# Shaping a minibinder against primosomal protein N'

The target is a Eubacteriales protein containing the 3' DNA-binding domain of primosomal protein N'; the sequence used may cover just one domain.

Target sequence: MLIKVQFLKEDKPSGREYTYRSDVPVKVGDKVQINSSAKGIVTEIDVPEEEVAAFADKVKSIVGLVEESETNKE

Starting binder, 88 residues: HLSRREKRRRVRRRLERMLRIIERERNPAVMFAALSRTADEIPAVMEPYDHVPQFVGQVQAEAAQKGLSLAQIKRELREFVLETLESL

The two are predicted to dock like this:
């Protein structure tokens, strides 16, 4: 599944959206681990493969979801 | 075995080369080819910057699909490269 994410800078969404593959189900608003050191927020899911066809070999996969559920009480 | 500081310096040099390409090239096809070659080197130096070659490809595709002017293309690419330099 292709998704768009915004990188987190100091825990805030910052900058542009980038396209990544996800092997796990995610939803808009989910926090994800993009690569070894960067986290992001999902801004779009089910991105058509056509959108990345010209640069598909440059699209990497996210690591996975960031598991933080302490906000359940709020 | 490269230090994080040395990796950042190598990435910085490539981003600065991209700025020169953006400023100097007047032919979009030539510009994107040169940018792509330079950007493709960056993830091998520093993995967290794997979005750099993707962005170049994305702007190229977007420019073709939406008919972006050269000025719009250069503005987008320049803003991205400066933003990326600041993140180092």
């Amino acid at each position: 599944m292709l998704i768009k994410v915004q990188f987190l800078k100091e825990d805030k969404p910052s900058g542009r959206e980038y396209t990544y593959r996800s092997d796990v189900p995610v939803k808009v608003g989910d926090k994800v681990q993009i690569n070894s050191s960067a986290k992001g927020i999902v801004t779009e899911i089910d991105v058509p493969e056509e959108e990345v066809a010209a640069f598909a070999d440059k699209v990497k996969s996210i690591v996975g979801l960031v598991e933080e559920s302490e906000t359940n009480k709020e | 075995h490269l230090s994080r500081r040395e990796k950042r310096r190598r990435v910085r040099r490539r981003l600065e080369r991209m700025l020169r390409i953006i400023e100097r090239e007047r032919n979009p096809a030539v510009m994107f080819a040169a940018l792509s070659r330079t950007a493709d080197e960056i993830p091998a130096v520093m993995e967290p910057y794997d979005h750099v070659p993707q962005f170049v490809g994305q702007v190229q595709a977007e420019a073709a699909q939406k008919g972006l002017s050269l000025a719009q293309i250069k503005r987008e690419l320049r803003e991205f490269v400066l933003e990326t330099l600041e993140s180092l």

The target's site combines strand residues F7, Y18, T19 and Y20, helical K58, and loop residues including R16, N35 to A38, F55 and K60.

All structures and binding verdicts here are computed, not measured. Each round makes replacements in the parent sequence, the best design so far. Below, residues belong to the binder unless marked as the target's.

## Round 1

Q: D50 hydrogen-bonds to target Y20, Q54 to target T19's backbone, Q58 meets target F55, and F80 meets target R16 and Y18. What does D50->L/Q54->Y/Q58->Y/F80->Y do?

A: Predicted affinity is lower, so the parent sequence stays. The binder cannot be placed reliably; lost hydrogen bonds may contribute.

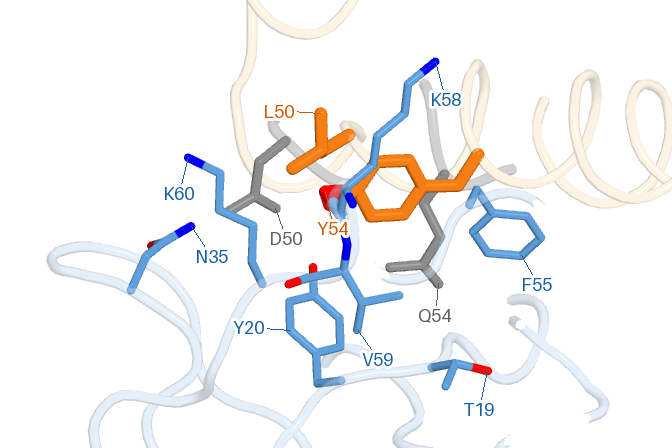
Q54->Y/D50->L near target T19 and Y20, with old side chains gray, new ones orange and target residues blue. The close-ups each come from a single predicted structure, whose polar contacts are dashed; the text goes by what most predictions agree on, which may be fewer bonds.

## Round 2

Q: P48 grazes target F7, N35 and S37, and G57 grazes target F55. What about P48->K/D50->W/Q54->F/G57->Y, which also changes the partners of target Y20 and T19?

A: The variant is predicted to bind worse and is dropped. Its placement is uncertain, and no single replacement can be blamed.

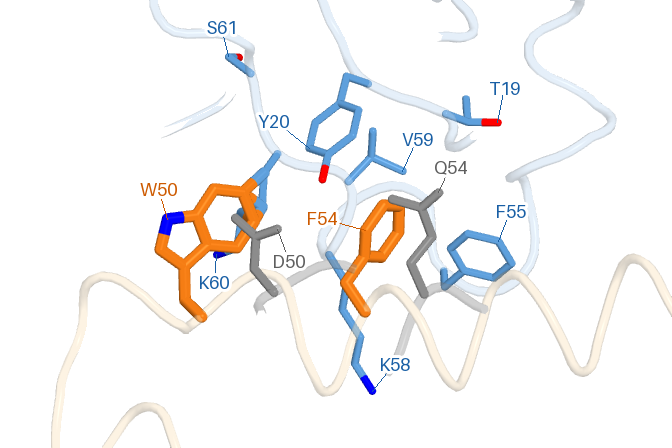
Q54->F/D50->W near target T19, Y20 and F55.

## Round 3

Q: How does D50->W/Q54->N/G57->D/Q58->N fare, along the helix facing target Y20, T19 and F55?

A: The modelled interface deteriorates, and no dependable arrangement emerges. Every set so far removes D50 and Q54, suggesting that one or both matter.

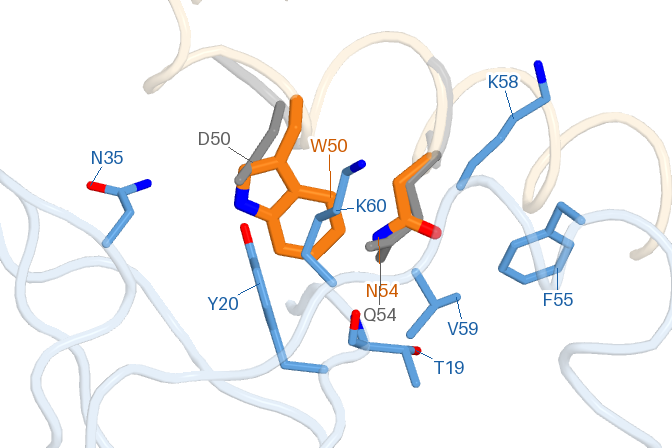
Q54->N/D50->W near target T19 and Y20, overlaid on the parent's pose.

## Round 4

Q: S36, in helix 2, hydrogen-bonds to target K58. What follows from S36->L?

A: Predicted affinity is about the same, and serine stays. Leucine only brushes the lysine, so that hydrogen bond seems dispensable.

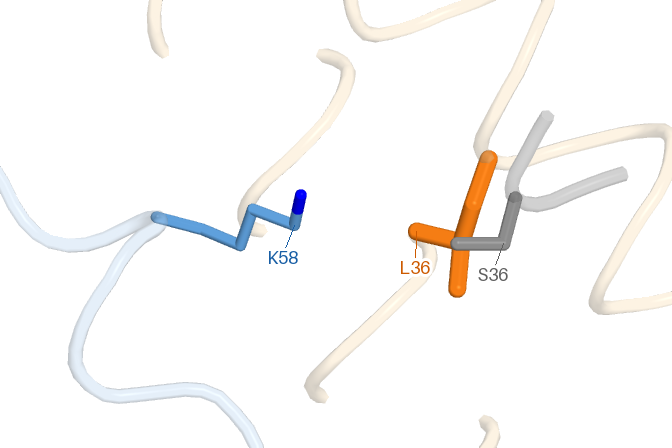
S36->L beside target K58.

## Round 5

Q: Loop residue P48 lightly contacts target F7, N35 and S37. What does P48->E do?

A: The modelled interface improves, and E48 joins the parent sequence. Glutamate rests against target S37, although A61 loses contact with target F55. A flexible polar side chain probably suits this polar target loop.

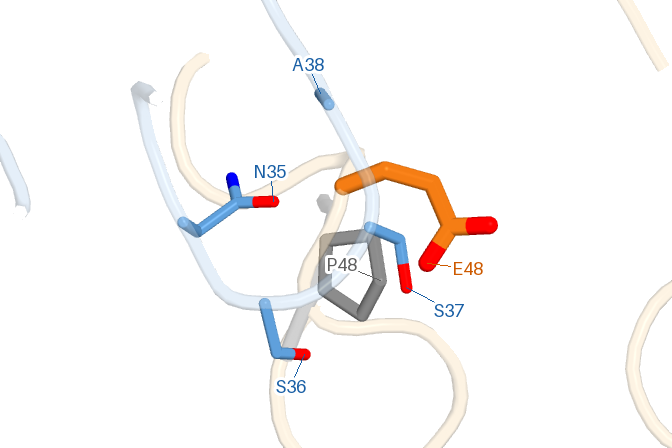
P48->E beside target N35 to A38.

## Round 6

Q: F80, in helix 4, lies against target R16 and Y18. How does F80->L fare?

A: Predicted affinity is lower, so F80 stays. Leucine keeps only target Y18, perhaps because it lacks the ring's broad face.

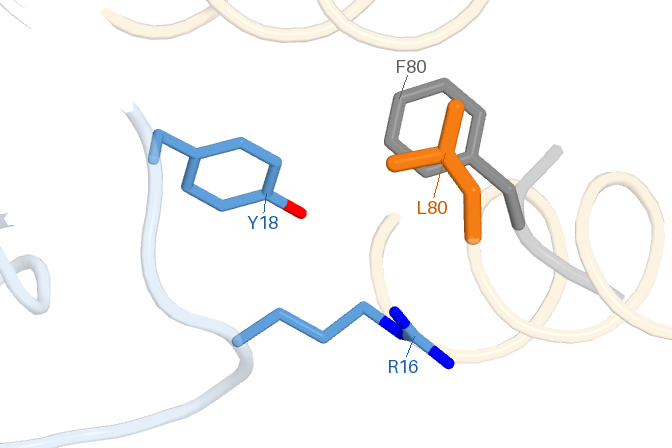
F80->L beside target R16 and Y18.

## Round 7

Q: D40 pairs with target K58, E47 and E48 engage target N35 to S37, and F55 meets target R16. What about D40->R/E47->N/E48->M/F55->A?

A: This variant is predicted to bind far worse and is discarded. Its position is unresolved. Repulsion between R40 and target K58 is one possible cause.

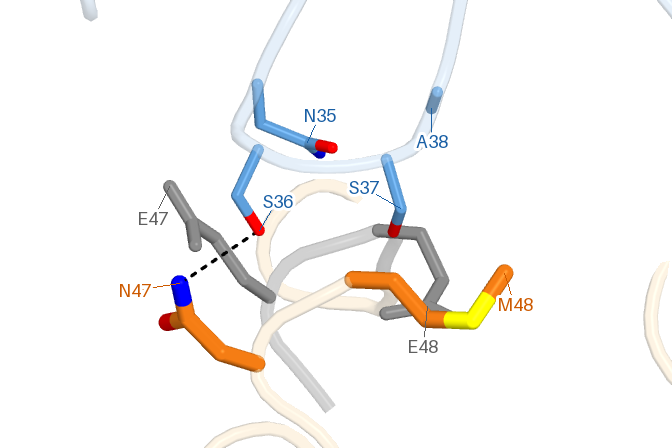
E48->M/E47->N beside target N35 to A38.

## Round 8

Q: E79, in helix 4, forms a salt bridge with target R16. What does E79->D change?

A: Predicted binding holds steady, and E79 stays. The shorter aspartate scarcely reaches the arginine, while E47 gains a hydrogen bond to target S36's backbone. E83's bridge to target R16 may cushion the loss.

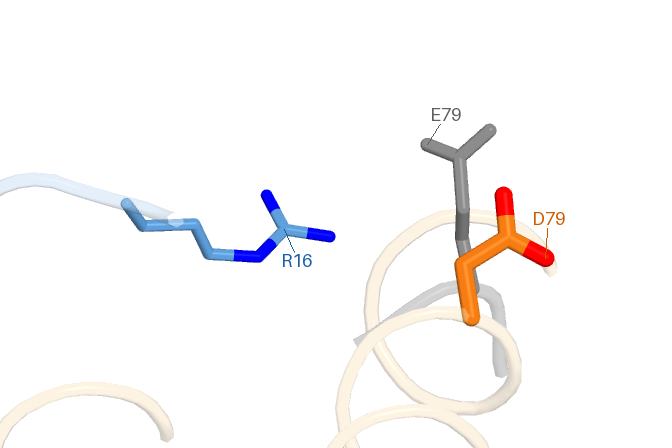
E79->D beside target R16.

## Round 9

Q: H51, in helix 3, sits against target F7 and Y18. What happens with H51->M?

A: Predicted affinity is higher, and M51 is carried forward. It meets the same rings; E47 gains a hydrogen bond to target S36's backbone, and F80 loses target R16. Flexible, nonpolar methionine plausibly fits this aromatic patch better.

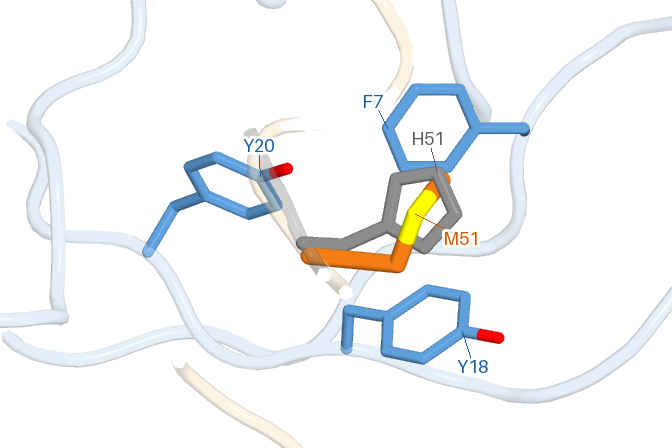
H51->M beside target F7, Y18 and Y20.

## Round 10

Q: With M51 present, E79 still pairs with target R16. How does E79->D fare now?

A: Predicted affinity is again essentially unchanged, so E79 remains. Aspartate makes only glancing contact, suggesting that this bridge adds little.

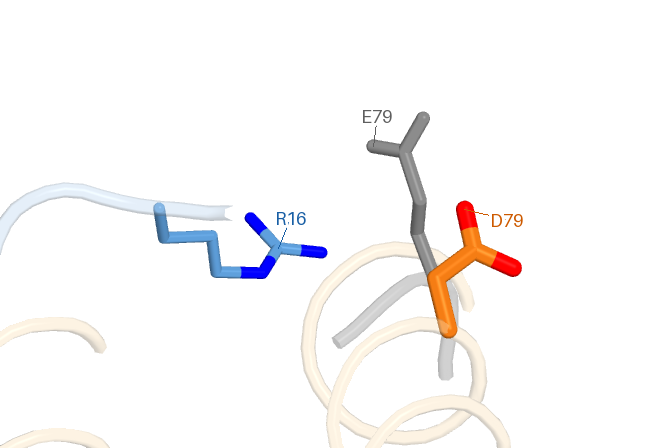
E79->D near target R16.

## Round 11

Q: M51 contacts target F7 and Y18. What does M51->Y do?

A: The modelled interface deteriorates, and methionine stays. Tyrosine meets the same rings and D50 gains contact with target K60, so the contacts do not explain the decline.

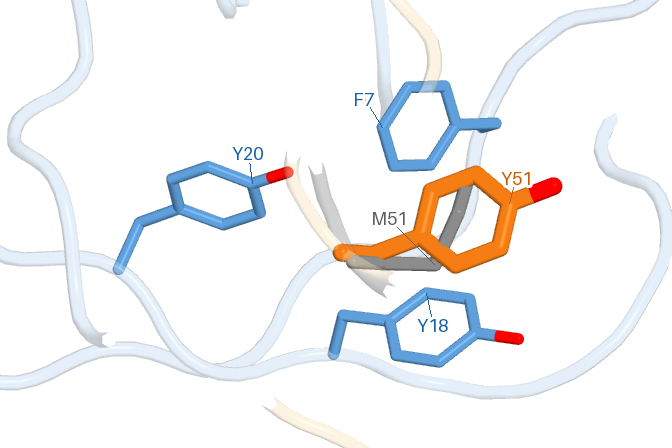
M51->Y beside target F7, Y18 and Y20.

## Round 12

Q: G57, in helix 3, skims target F55. What follows from G57->A?

A: The design is predicted to bind worse, so glycine remains. Alanine settles against target F55 and F80 regains target R16, but E47 loses its bond to target S36's backbone. The added methyl may nudge the binder out of register.

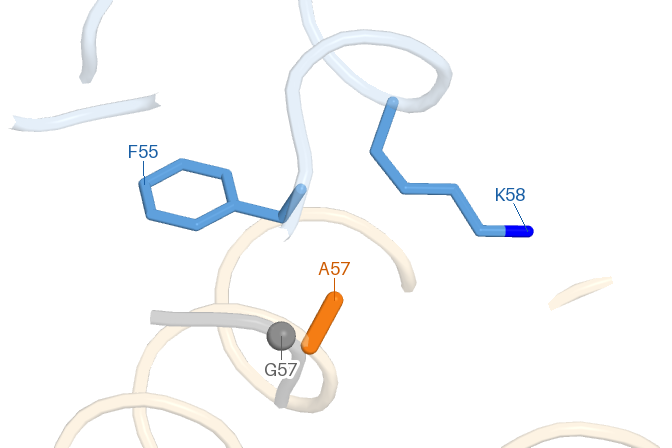
G57->A beside target F55 and K58.

## Round 13

Q: Loop residue E47 hydrogen-bonds to target N35 and S36. How does E47->Q fare?

A: Predicted affinity is lower, and glutamine is dropped. The bond to target S36's backbone disappears, although E48 gains one to target S37. A carboxylate is probably the better acceptor here.

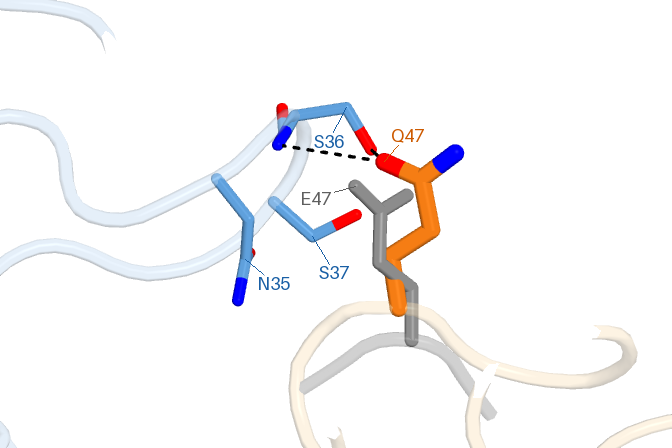
E47->Q beside target N35, S36 and S37.

## Round 14

Q: F80 now rests only on target Y18. What does F80->L do in this setting?

A: The modelled interface deteriorates, and F80 is retained. Leucine shifts to target R16, F55 switches from target R16 to target Y18, and E47 loses some of its hydrogen bonding. Both leucine results suggest that the ring helps seat the binder.

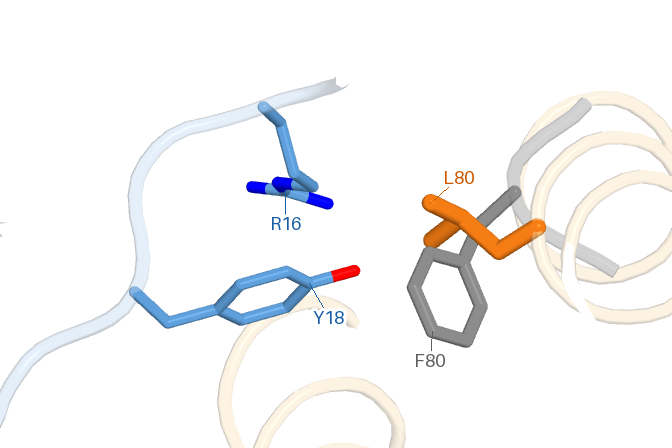
F80->L near target R16 and Y18.

## Round 15

Q: E47 bonds to target N35 through its own backbone, and to target S36's side chain and backbone. What about E47->D?

A: The variant is predicted to bind better and becomes the parent sequence. Aspartate keeps those bonds and nestles against target S36. E48 gains a hydrogen bond to target S37, D50 meets target K60, and P53 meets target K58. The shorter acid may draw the surfaces together.

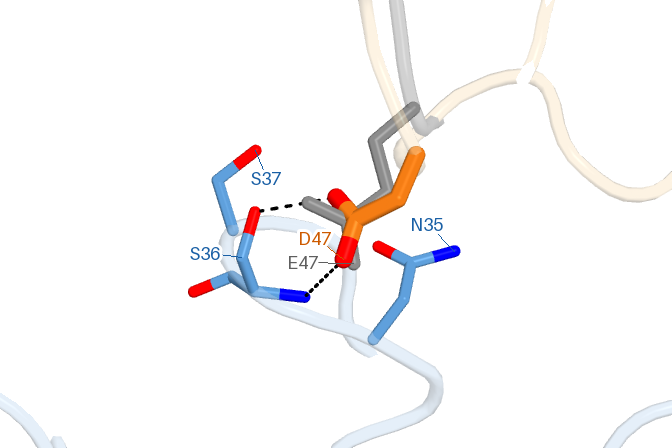
E47->D beside target N35, S36 and S37.

## Round 16

Q: The binder's F55, in helix 3, leans on target R16. What does F55->H do?

A: Predicted affinity hardly moves, and phenylalanine stays. Histidine only brushes target R16 and Y18, so close packing here seems optional.

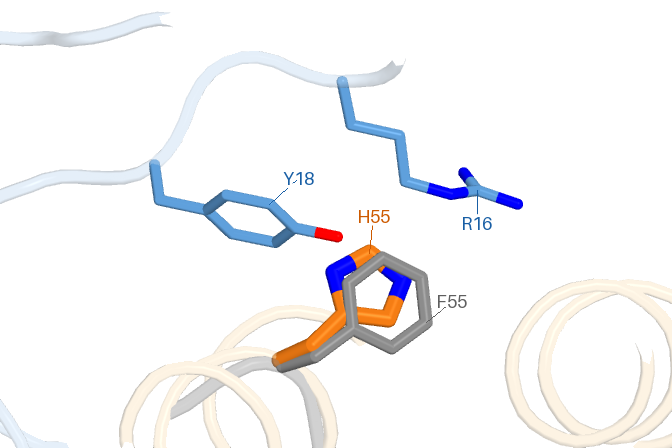
F55->H beside target R16 and Y18.

## Round 17

Q: E48 and D50 hydrogen-bond to target S37 and Y20 respectively, G57 skims target F55, and E83 pairs with target R16. What about E48->R/D50->W/G57->F/E83->Y?

A: Predicted affinity is far lower, and the set is rejected. No trustworthy placement emerges. Removing acids and adding bulk probably suits this positively charged site poorly.

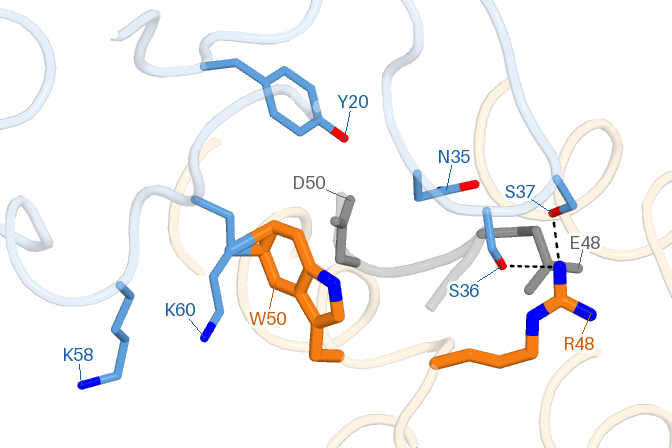
D50->W/E48->R near target Y20, S37 and K60.

## Round 18

Q: D40 and E83 form salt bridges with target K58 and R16 respectively, E48 bonds to target S37, and A61 meets target F55. How does D40->A/E48->I/A61->L/E83->T fare?

A: The modelled interface deteriorates sharply, so the parent sequence stands. The arrangement is uncertain, but lost charge pairing is a plausible cause.

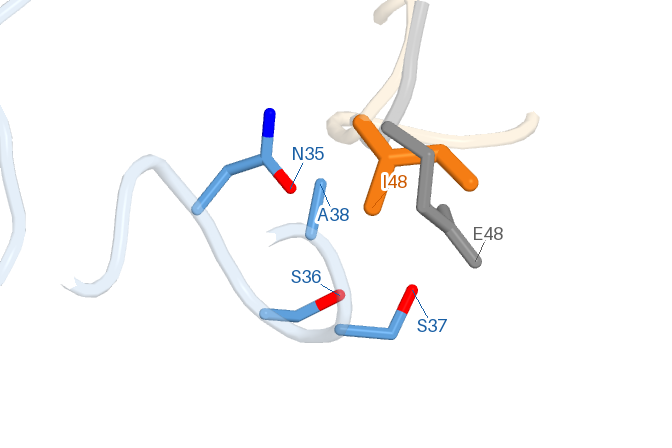
E48->I near target N35 to A38, overlaid on the parent's pose.

## Round 19

Q: M46 in the loop and L70 in helix 4 lack stable target contacts, F55 meets target R16, and S87 grazes target K9. What does M46->D/F55->H/L70->P/S87->D do?

A: Predicted affinity is higher, and the whole set is kept. D46 brushes target S37, H55 target R16 and Y18, and D87 target K9; P70 makes no lasting contact. E76 gains a salt bridge with target R16, while E48 loses its bond to target S37. Extra negative charge may help, but no replacement can be credited individually; F55->H alone was neutral.

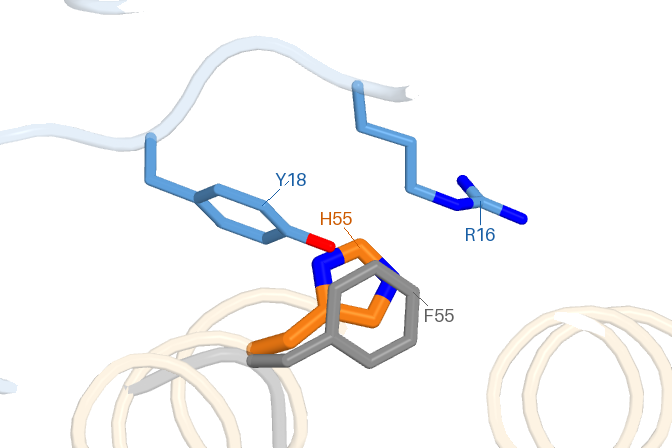
F55->H near target R16 and Y18.

## The resulting design

Round 19 gives the best design, predicted to bind far better than the start. It carries M46->D/E47->D/P48->E/H51->M/F55->H/L70->P/S87->D.

Final sequence: HLSRREKRRRVRRRLERMLRIIERERNPAVMFAALSRTADEIPAVDDEYDMVPQHVGQVQAEAAQKGLSPAQIKRELREFVLETLEDL

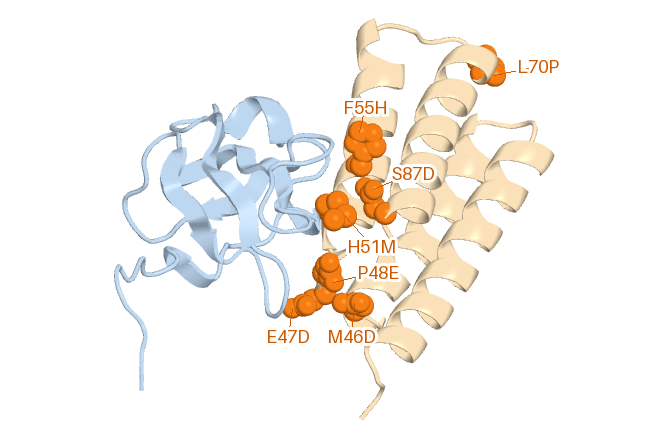
The final complex, with the target pale blue, the binder pale orange and side chains differing from the start as orange spheres.

## What this target wants

The predictions favor acidic and polar groups around a nonpolar patch. Single replacements support a short acid at 47 for target N35 and S36, glutamate over proline at 48, methionine at 51 against target F7 and Y18, and phenylalanine at 80 against target R16 and Y18.

The final model also pairs D40 with target K58, and E76, E79 and E83 with target R16. D50 and Q54 hydrogen-bond to target Y20 and T19, while P53 and Q58 rest against target K58 and F55. Of these positions, only 79 is tested alone, and it tolerates a shorter acid.

The predictions disfavor glutamine at 47, tyrosine at 51, leucine at 80 and even alanine at 57. They also argue against combined replacements that remove D50 and Q54 together or strip several acids from the interface.